Substitutions in a nanobody designed against a spore coat protein U/FanG domain

The target was a spore coat protein U/FanG domain-containing protein from Alphaproteobacteria.

Target sequence: MKPYLAHIGIAALGCVLIADPAAAQQSTQFQVSMTIQAECRLTSASDLAFGNTGVIQAAITSTSTIGVQCTNTTPYNIGLNAGAGTGATVAARRLTSGAGATVVYELFRDPARSQIWGNTPGTDTLAGIGNGAVQSLTVYGRVPAQTTPAAGSYTDTVQVTVTY

Starting nanobody, numbered sequentially along the chain: QVQLVESGGGLVQAGGSLRLSCAASGFTVSNTVIAWYRQAPGKEREWVAAISSFEDETKYADSVKGRFTISRDNAKNTVYLQMNSLKPEDTAVYYCYVHLWTKYWGQGTQVTVSA

Structure prediction before any mutation:
Amino acid sequence: MKPYLAHIGIAALGCVLIADPAAAQQSTQFQVSMTIQAECRLTSASDLAFGNTGVIQAAITSTSTIGVQCTNTTPYNIGLNAGAGTGATVAARRLTSGAGATVVYELFRDPARSQIWGNTPGTDTLAGIGNGAVQSLTVYGRVPAQTTPAAGSYTDTVQVTVTY
Amino acid sequence: QVQLVESGGGLVQAGGSLRLSCAASGFTVSNTVIAWYRQAPGKEREWVAAISSFEDETKYADSVKGRFTISRDNAKNTVYLQMNSLKPEDTAVYYCYVHLWTKYWGQGTQVTVSA
């Protein structure tokens, strides 16, 4: 509570004393506080499926999503590793079969599929700005036309990292 | 070696304009978020604006919205802060900032706005 200033006016004949409801007041206060530290959380990462195909004569595309939630104004980077395929790089990831055959695939940060999504901040990670809410980031995948290996199931696992 | 070098600060009258530059080396500005912070004497450093790598998304502190514009020149690996309609309360040292694997700050550039 703030102290009040009493106003006492004196006027000539017919004086009206304006008495503010000022009372002798004593007040004190205590602080209430909270600290919010900058933080990001990966909230989801959906699987990316290229589906069923036979001979890979033309590029096959698909998408998935990554959910990230960062405190408002927090800059962040999202990195994708090269996956688990033998000899994979972020530019040439490999889906692998149980027999060890591989299919080359690519992951991109942009819908035109021109910017490889990698794991080196300042080079090939996706950089964004937190807004306090969950942001949905699209992973753009492509299997380029290539010599098709044996029929079978081909998989890979990609690790997602947020740096803030 | 990552480096950020600010320039373009100076003395300007209220209502005037300045353009700050943040020249980056050791990384590509189009692949990250670059932010501007400022610190007035006796105050804590405060966030001013940022530009992201995707879709050229920009964000501004409420105190500067409509007056400041952040932009990027990928060919020069440089981020700009265009400051219009400057007020005495904009007086501060302005720093550019990036967080890669660690946090990097420029040396700062002084902006002084006289009444």

The structures and outcomes described here are unverified predictions, computed rather than measured.

Introducing E55L in the binder's CDR2 was predicted to raise binding. Neither glutamate nor leucine made steady contact with the target. Nearby, a hydrogen bond to the backbone of target A127 passed from binder S53 to S52, and binder F54 lost contact with target R109. These shifts did not clearly explain the gain. E55L entered the working design.

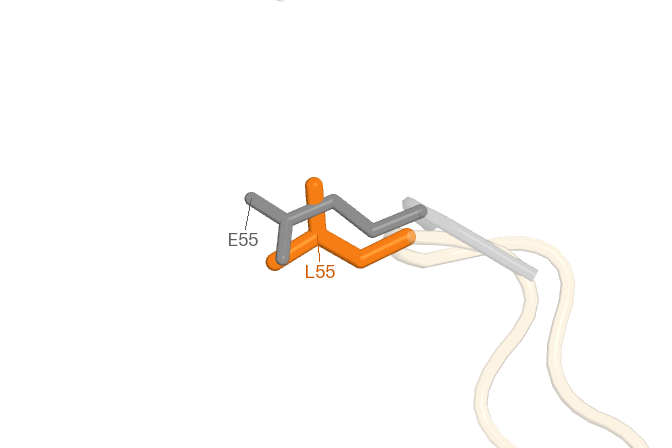
E55L, with no target residue close enough to draw; in the close-ups, old side chains are gray, new ones orange and target residues blue. In every panel, a dashed line is a polar contact in that particular model; some don't hold up in repeat predictions, and the text doesn't count them.

Following S52D in CDR2, the modelled complex was far less stable, and no reliable binding arrangement emerged. Serine had hydrogen-bonded to the backbone of target A127 and rested against I129. Aspartate probably suited this spot poorly because burying a charge beside a hydrophobic side chain is costly. The working design kept serine.

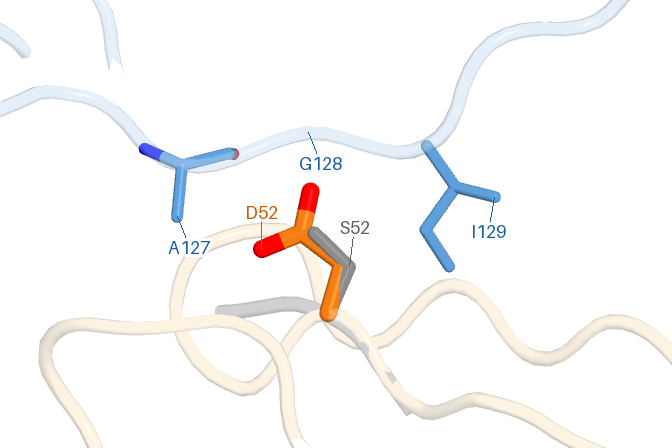
S52D beside target A127, G128 and I129.

With V33L in CDR1 and L100N in CDR3, the binder was expected to bind far worse. Valine had nestled against target P75 and the A127–I129 strand, while leucine had lain against P121 in a target loop. The variant could not be placed with confidence. Crowding at 33 or a polar group against the proline could have been responsible, and both substitutions were dropped.

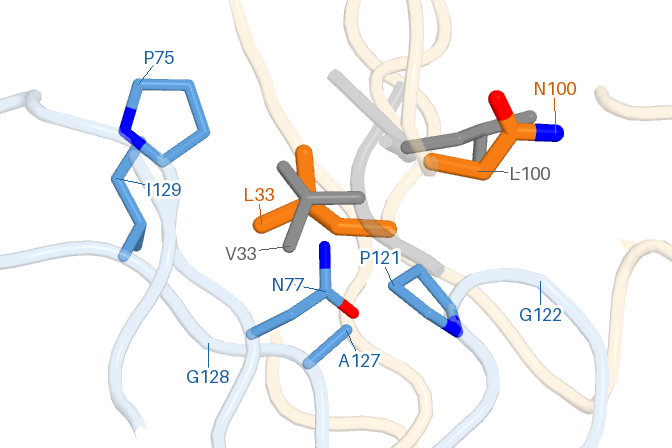
V33L and L100N with target P75, N77, P121, G122 and A127–I129.

Judged against the working design, the F27Y variant had a looser predicted hold on the target. This CDR1 phenylalanine had only grazed target G122, and tyrosine made no lasting contact. So small a change at the interface did little to explain the loss, and phenylalanine stayed.

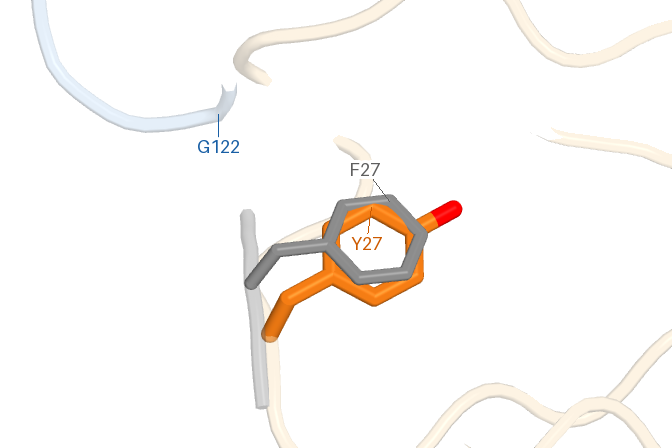
F27Y near target G122.

The pairing of V33G in CDR1 with E57N in CDR2 greatly weakened the predicted interaction, leaving no dependable model of the complex. Glycine removed the side chain that had fitted against target P75 and A127–I129, whereas the glutamate had merely brushed I129. The loss of valine was therefore the likelier cause, though this step did not isolate it. Neither change was kept.

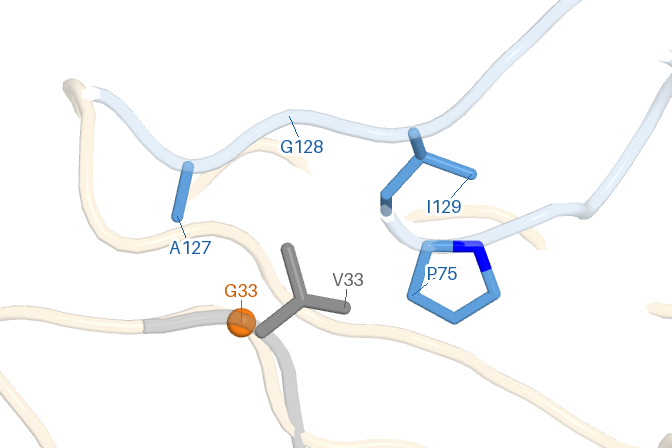
V33G, laid onto the earlier design's pose, with target P75 and A127–I129.

Introducing S52D together with Y97K in CDR3 was predicted to lower binding sharply. Again the binder found no convincing position. Serine's contacts with target A127 and I129 were at stake, as was tyrosine's light touch on P75. Since S52D alone had been just as disruptive, this step showed only that lysine did not rescue it. The pair was discarded.

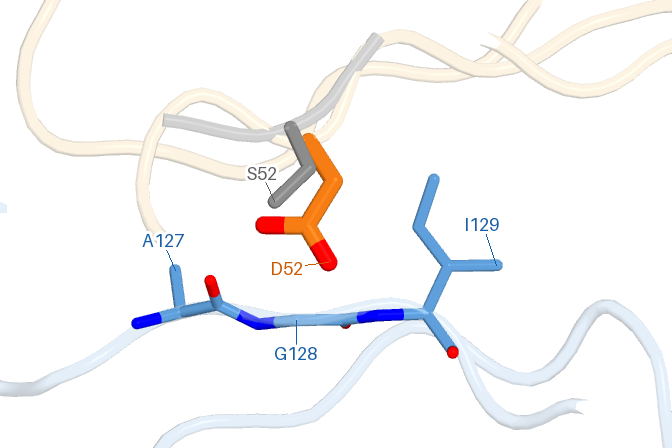
S52D, laid onto the earlier design's pose, with target A127, G128 and I129.

Following V33W, the computed complex was much less stable and had no trustworthy geometry. Here position 33 changed alone. The space between target P75 and A127–I129 had accommodated a compact valine and was presumably too tight for tryptophan's double ring. Valine remained.

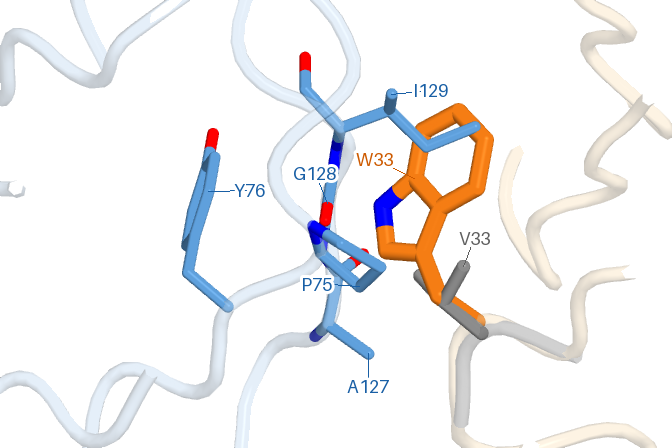
V33W, laid onto the earlier design's pose, with target P75, Y76 and A127–I129.

With F54Y in CDR2 and H99L in CDR3, the binder was predicted to bind far better. Tyrosine kept phenylalanine's contact with target L126 and also reached L137. Leucine gave up histidine's hydrogen bond to the backbone of target Y164, but retained the packing on T163 and Y164 and the backbone hydrogen bond to N77, and it added contact with Y76.

Elsewhere, binder N31 gained a hydrogen bond to target R109, binder Y97 settled onto P75, and binder W101 onto P121. Broader nonpolar packing plausibly outweighed the lost bond, although neither substitution could be credited separately. Both joined the working design.

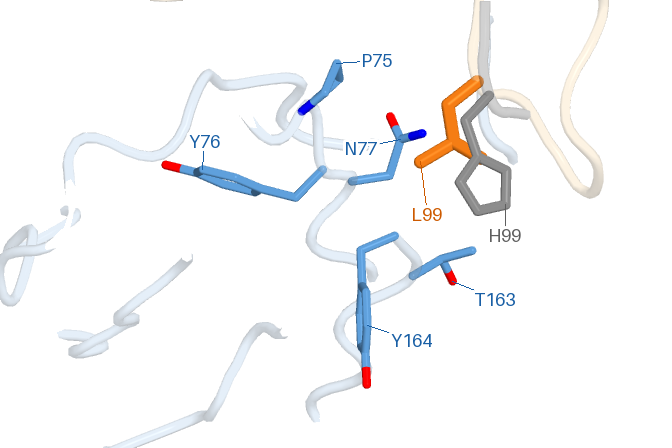
H99L with target P75, Y76, N77, T163 and Y164.

Compared with that design, the variant carrying A50L and Y54H, both in CDR2, had a looser predicted grip. Leucine kept alanine's contact with target I129 and added T73. Histidine still met target L126 but no longer L137, and binder Y97 came away from P75. The smaller, more polar ring may have covered the two leucines less well, or the bulk at 50 may have shifted the binder. Both were set aside.

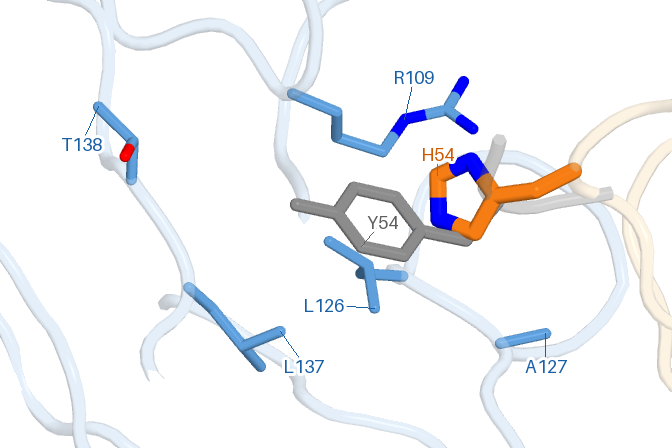
Y54H with target R109, L126, A127, L137 and T138.

The substitution L99W markedly weakened the modelled interaction. Tryptophan preserved the backbone hydrogen bond to target N77 and the packing on T163 and Y164, but lost Y76, and binder Y97 lost P75. In CDR2, S52 met target G128, and hydrogen bonding to A127 moved from S52 to S53 and Y54. The large ring apparently could not sit where leucine had and nudged the binder out of place. Leucine was retained.

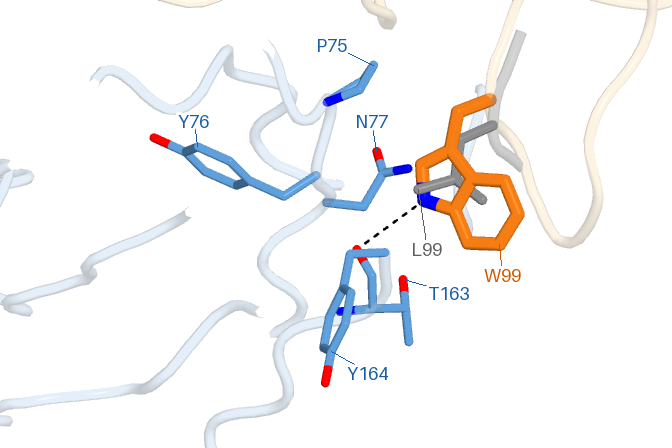
L99W with target P75, Y76, N77, T163 and Y164.

Introducing L99Y and L100V in CDR3 was expected to reduce binding greatly. Tyrosine stayed against target T163 and Y164 but lost both Y76 and the hydrogen bond to N77. The shorter valine only skimmed target P121 and G122, and bonding to A127 again shifted from binder S52 to S53. This fitted the idea that large rings suited position 99 poorly, though valine may have shared the blame. Neither was adopted.

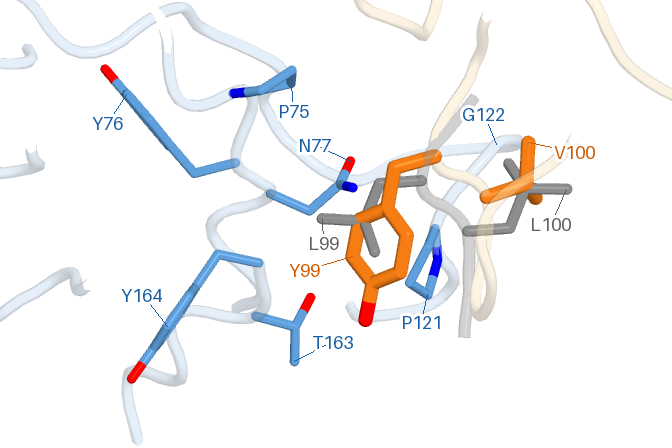
L99Y and L100V with target P75–N77, P121, G122, T163 and Y164.

Following T28N in CDR1, the predicted complex was about equally stable. Threonine and asparagine each made only glancing contact with target G122, so exchanging one small polar residue for another at the rim probably mattered little. The working design kept threonine.

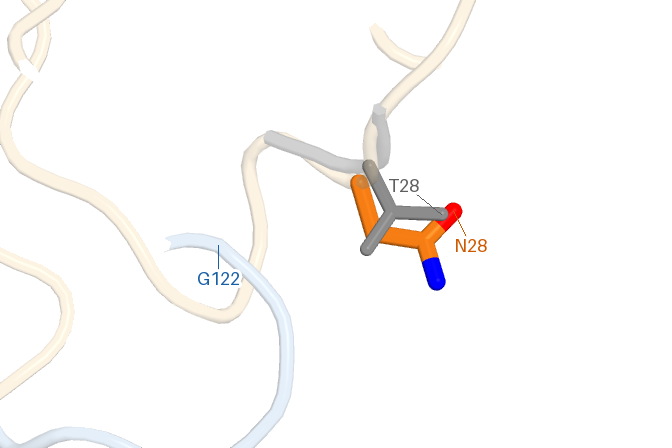
T28N near target G122.

With S52A in CDR2 and W101R in CDR3, the binder was computed to bind better. Alanine could not make serine's hydrogen bond to target A127, but it packed against both G128 and I129, while binder Y54 formed a backbone-to-backbone hydrogen bond with A127. Arginine kept tryptophan's contact with target P121 and lost the one with N119. A small nonpolar residue may have let CDR2 lie snugly along the target strand, but the two effects were not separated. Both substitutions were carried forward.

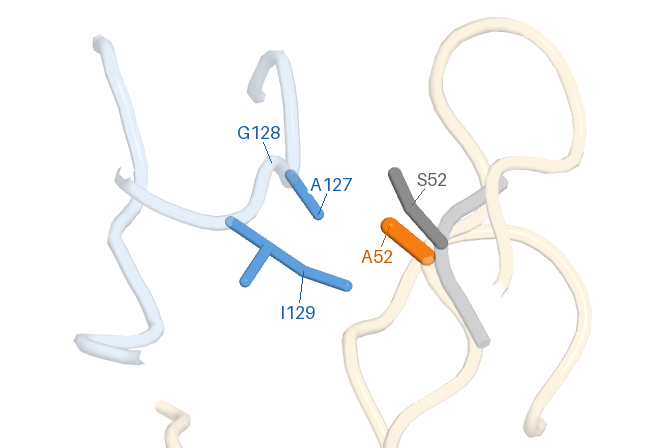
S52A beside target A127, G128 and I129.

Measured against the updated working design, the T32P variant's predicted hold was neither firmer nor looser. In CDR1, proline pressed on target G122, where threonine had only skirted G122 and A127. Binder N31 gained hydrogen bonds to the backbone of target G122 and T125 but lost its bond to R109, and binder L100 left P121. The gains and losses seemed to cancel, and threonine stayed.

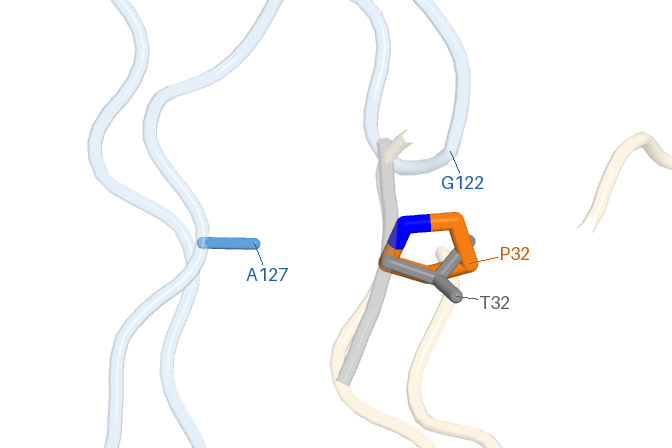
T32P near target G122 and A127.

Together, N31R in CDR1 and K59R in CDR2 left the predicted interaction essentially unchanged. Arginine at 31 still touched target T123 but lacked asparagine's hydrogen bonds to R109 and the T123 backbone. Arginine at 59 kept lysine's bond to target N72 and its contact with I129, adding contact with N131 and a bond to the G130 backbone. One change may have offset the other, and neither was taken up.

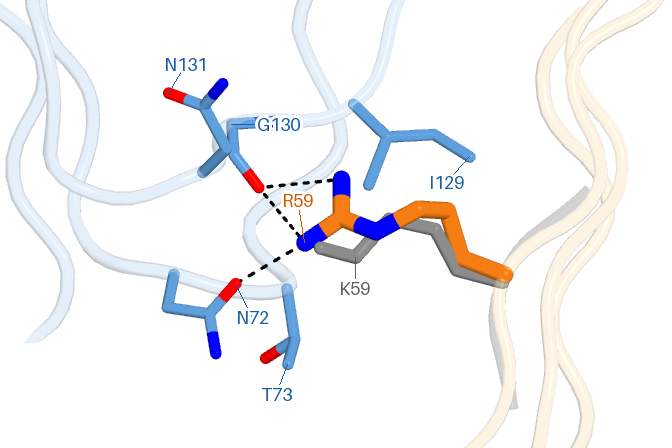
K59R with target N72, T73, I129, G130 and N131.

Introducing N31D and V33A in CDR1 was predicted to lower binding. Aspartate formed a salt bridge with target R109 and still touched T123, but lost the hydrogen bond to its backbone. Alanine scarcely reached target P75 and A127–I129, and binder L99 lost Y76. The salt bridge probably could not make up for the underfilled space at 33, though the pair was not tested apart. Both were left out.

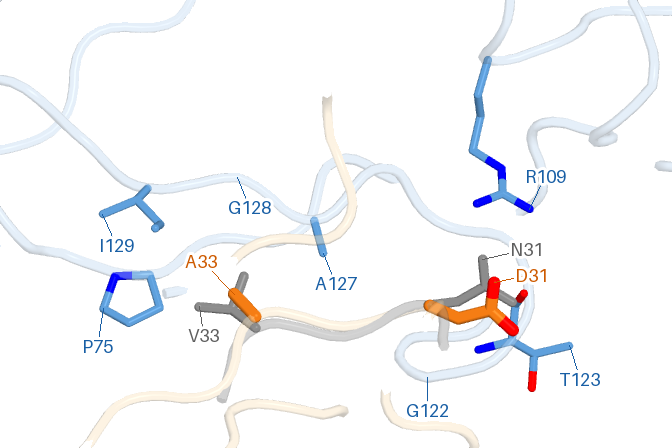
N31D and V33A with target P75, R109, G122, T123 and A127–I129.

The best design overall carried S52A, F54Y, E55L, H99L and W101R. It had a confidently modelled interface and was predicted to bind far better than the starting nanobody.

Final sequence: QVQLVESGGGLVQAGGSLRLSCAASGFTVSNTVIAWYRQAPGKEREWVAAIASYLDETKYADSVKGRFTISRDNAKNTVYLQMNSLKPEDTAVYYCYVLLRTKYWGQGTQVTVSA

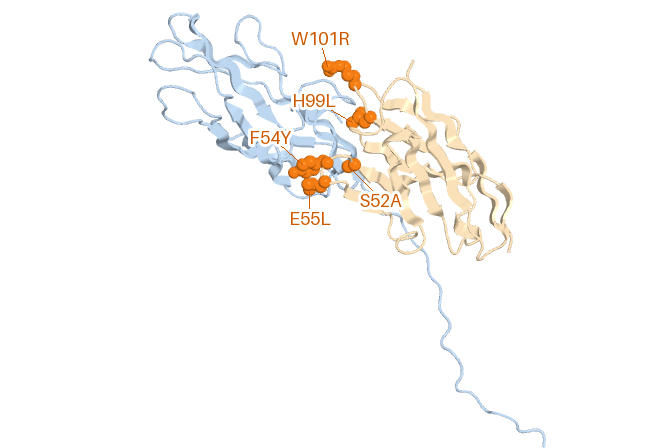
The whole final complex, with the target pale blue, the binder pale orange and side chains that differ from the start as orange spheres.

The predictions favored close, largely nonpolar packing on the target's strands. Binder position 33 was best served by valine against target P75 and A127–I129, since every variant with a larger or smaller residue there fared worse. Positions 50 and 52 suited small, uncharged side chains beside target I129. Tyrosine at 54 covered target L126 and L137 while its backbone paired with A127. Leucine at 99 reached target Y76, T163 and Y164, with its backbone bonded to N77.

Around this core, binder W47 lay on target T73, Y97 on P75, and L100 and R101 on P121. Polar side chains suited the target's loops, with binder N31 bonding to R109 and T123, and binder K59 to N72. The predictions also favored leucine at 55 and phenylalanine at 27, for reasons the contacts did not reveal. They argued against aspartate at 52, large aromatic rings at 33 or 99, and giving up well-fitted packing in the expectation that a new polar contact would repay it.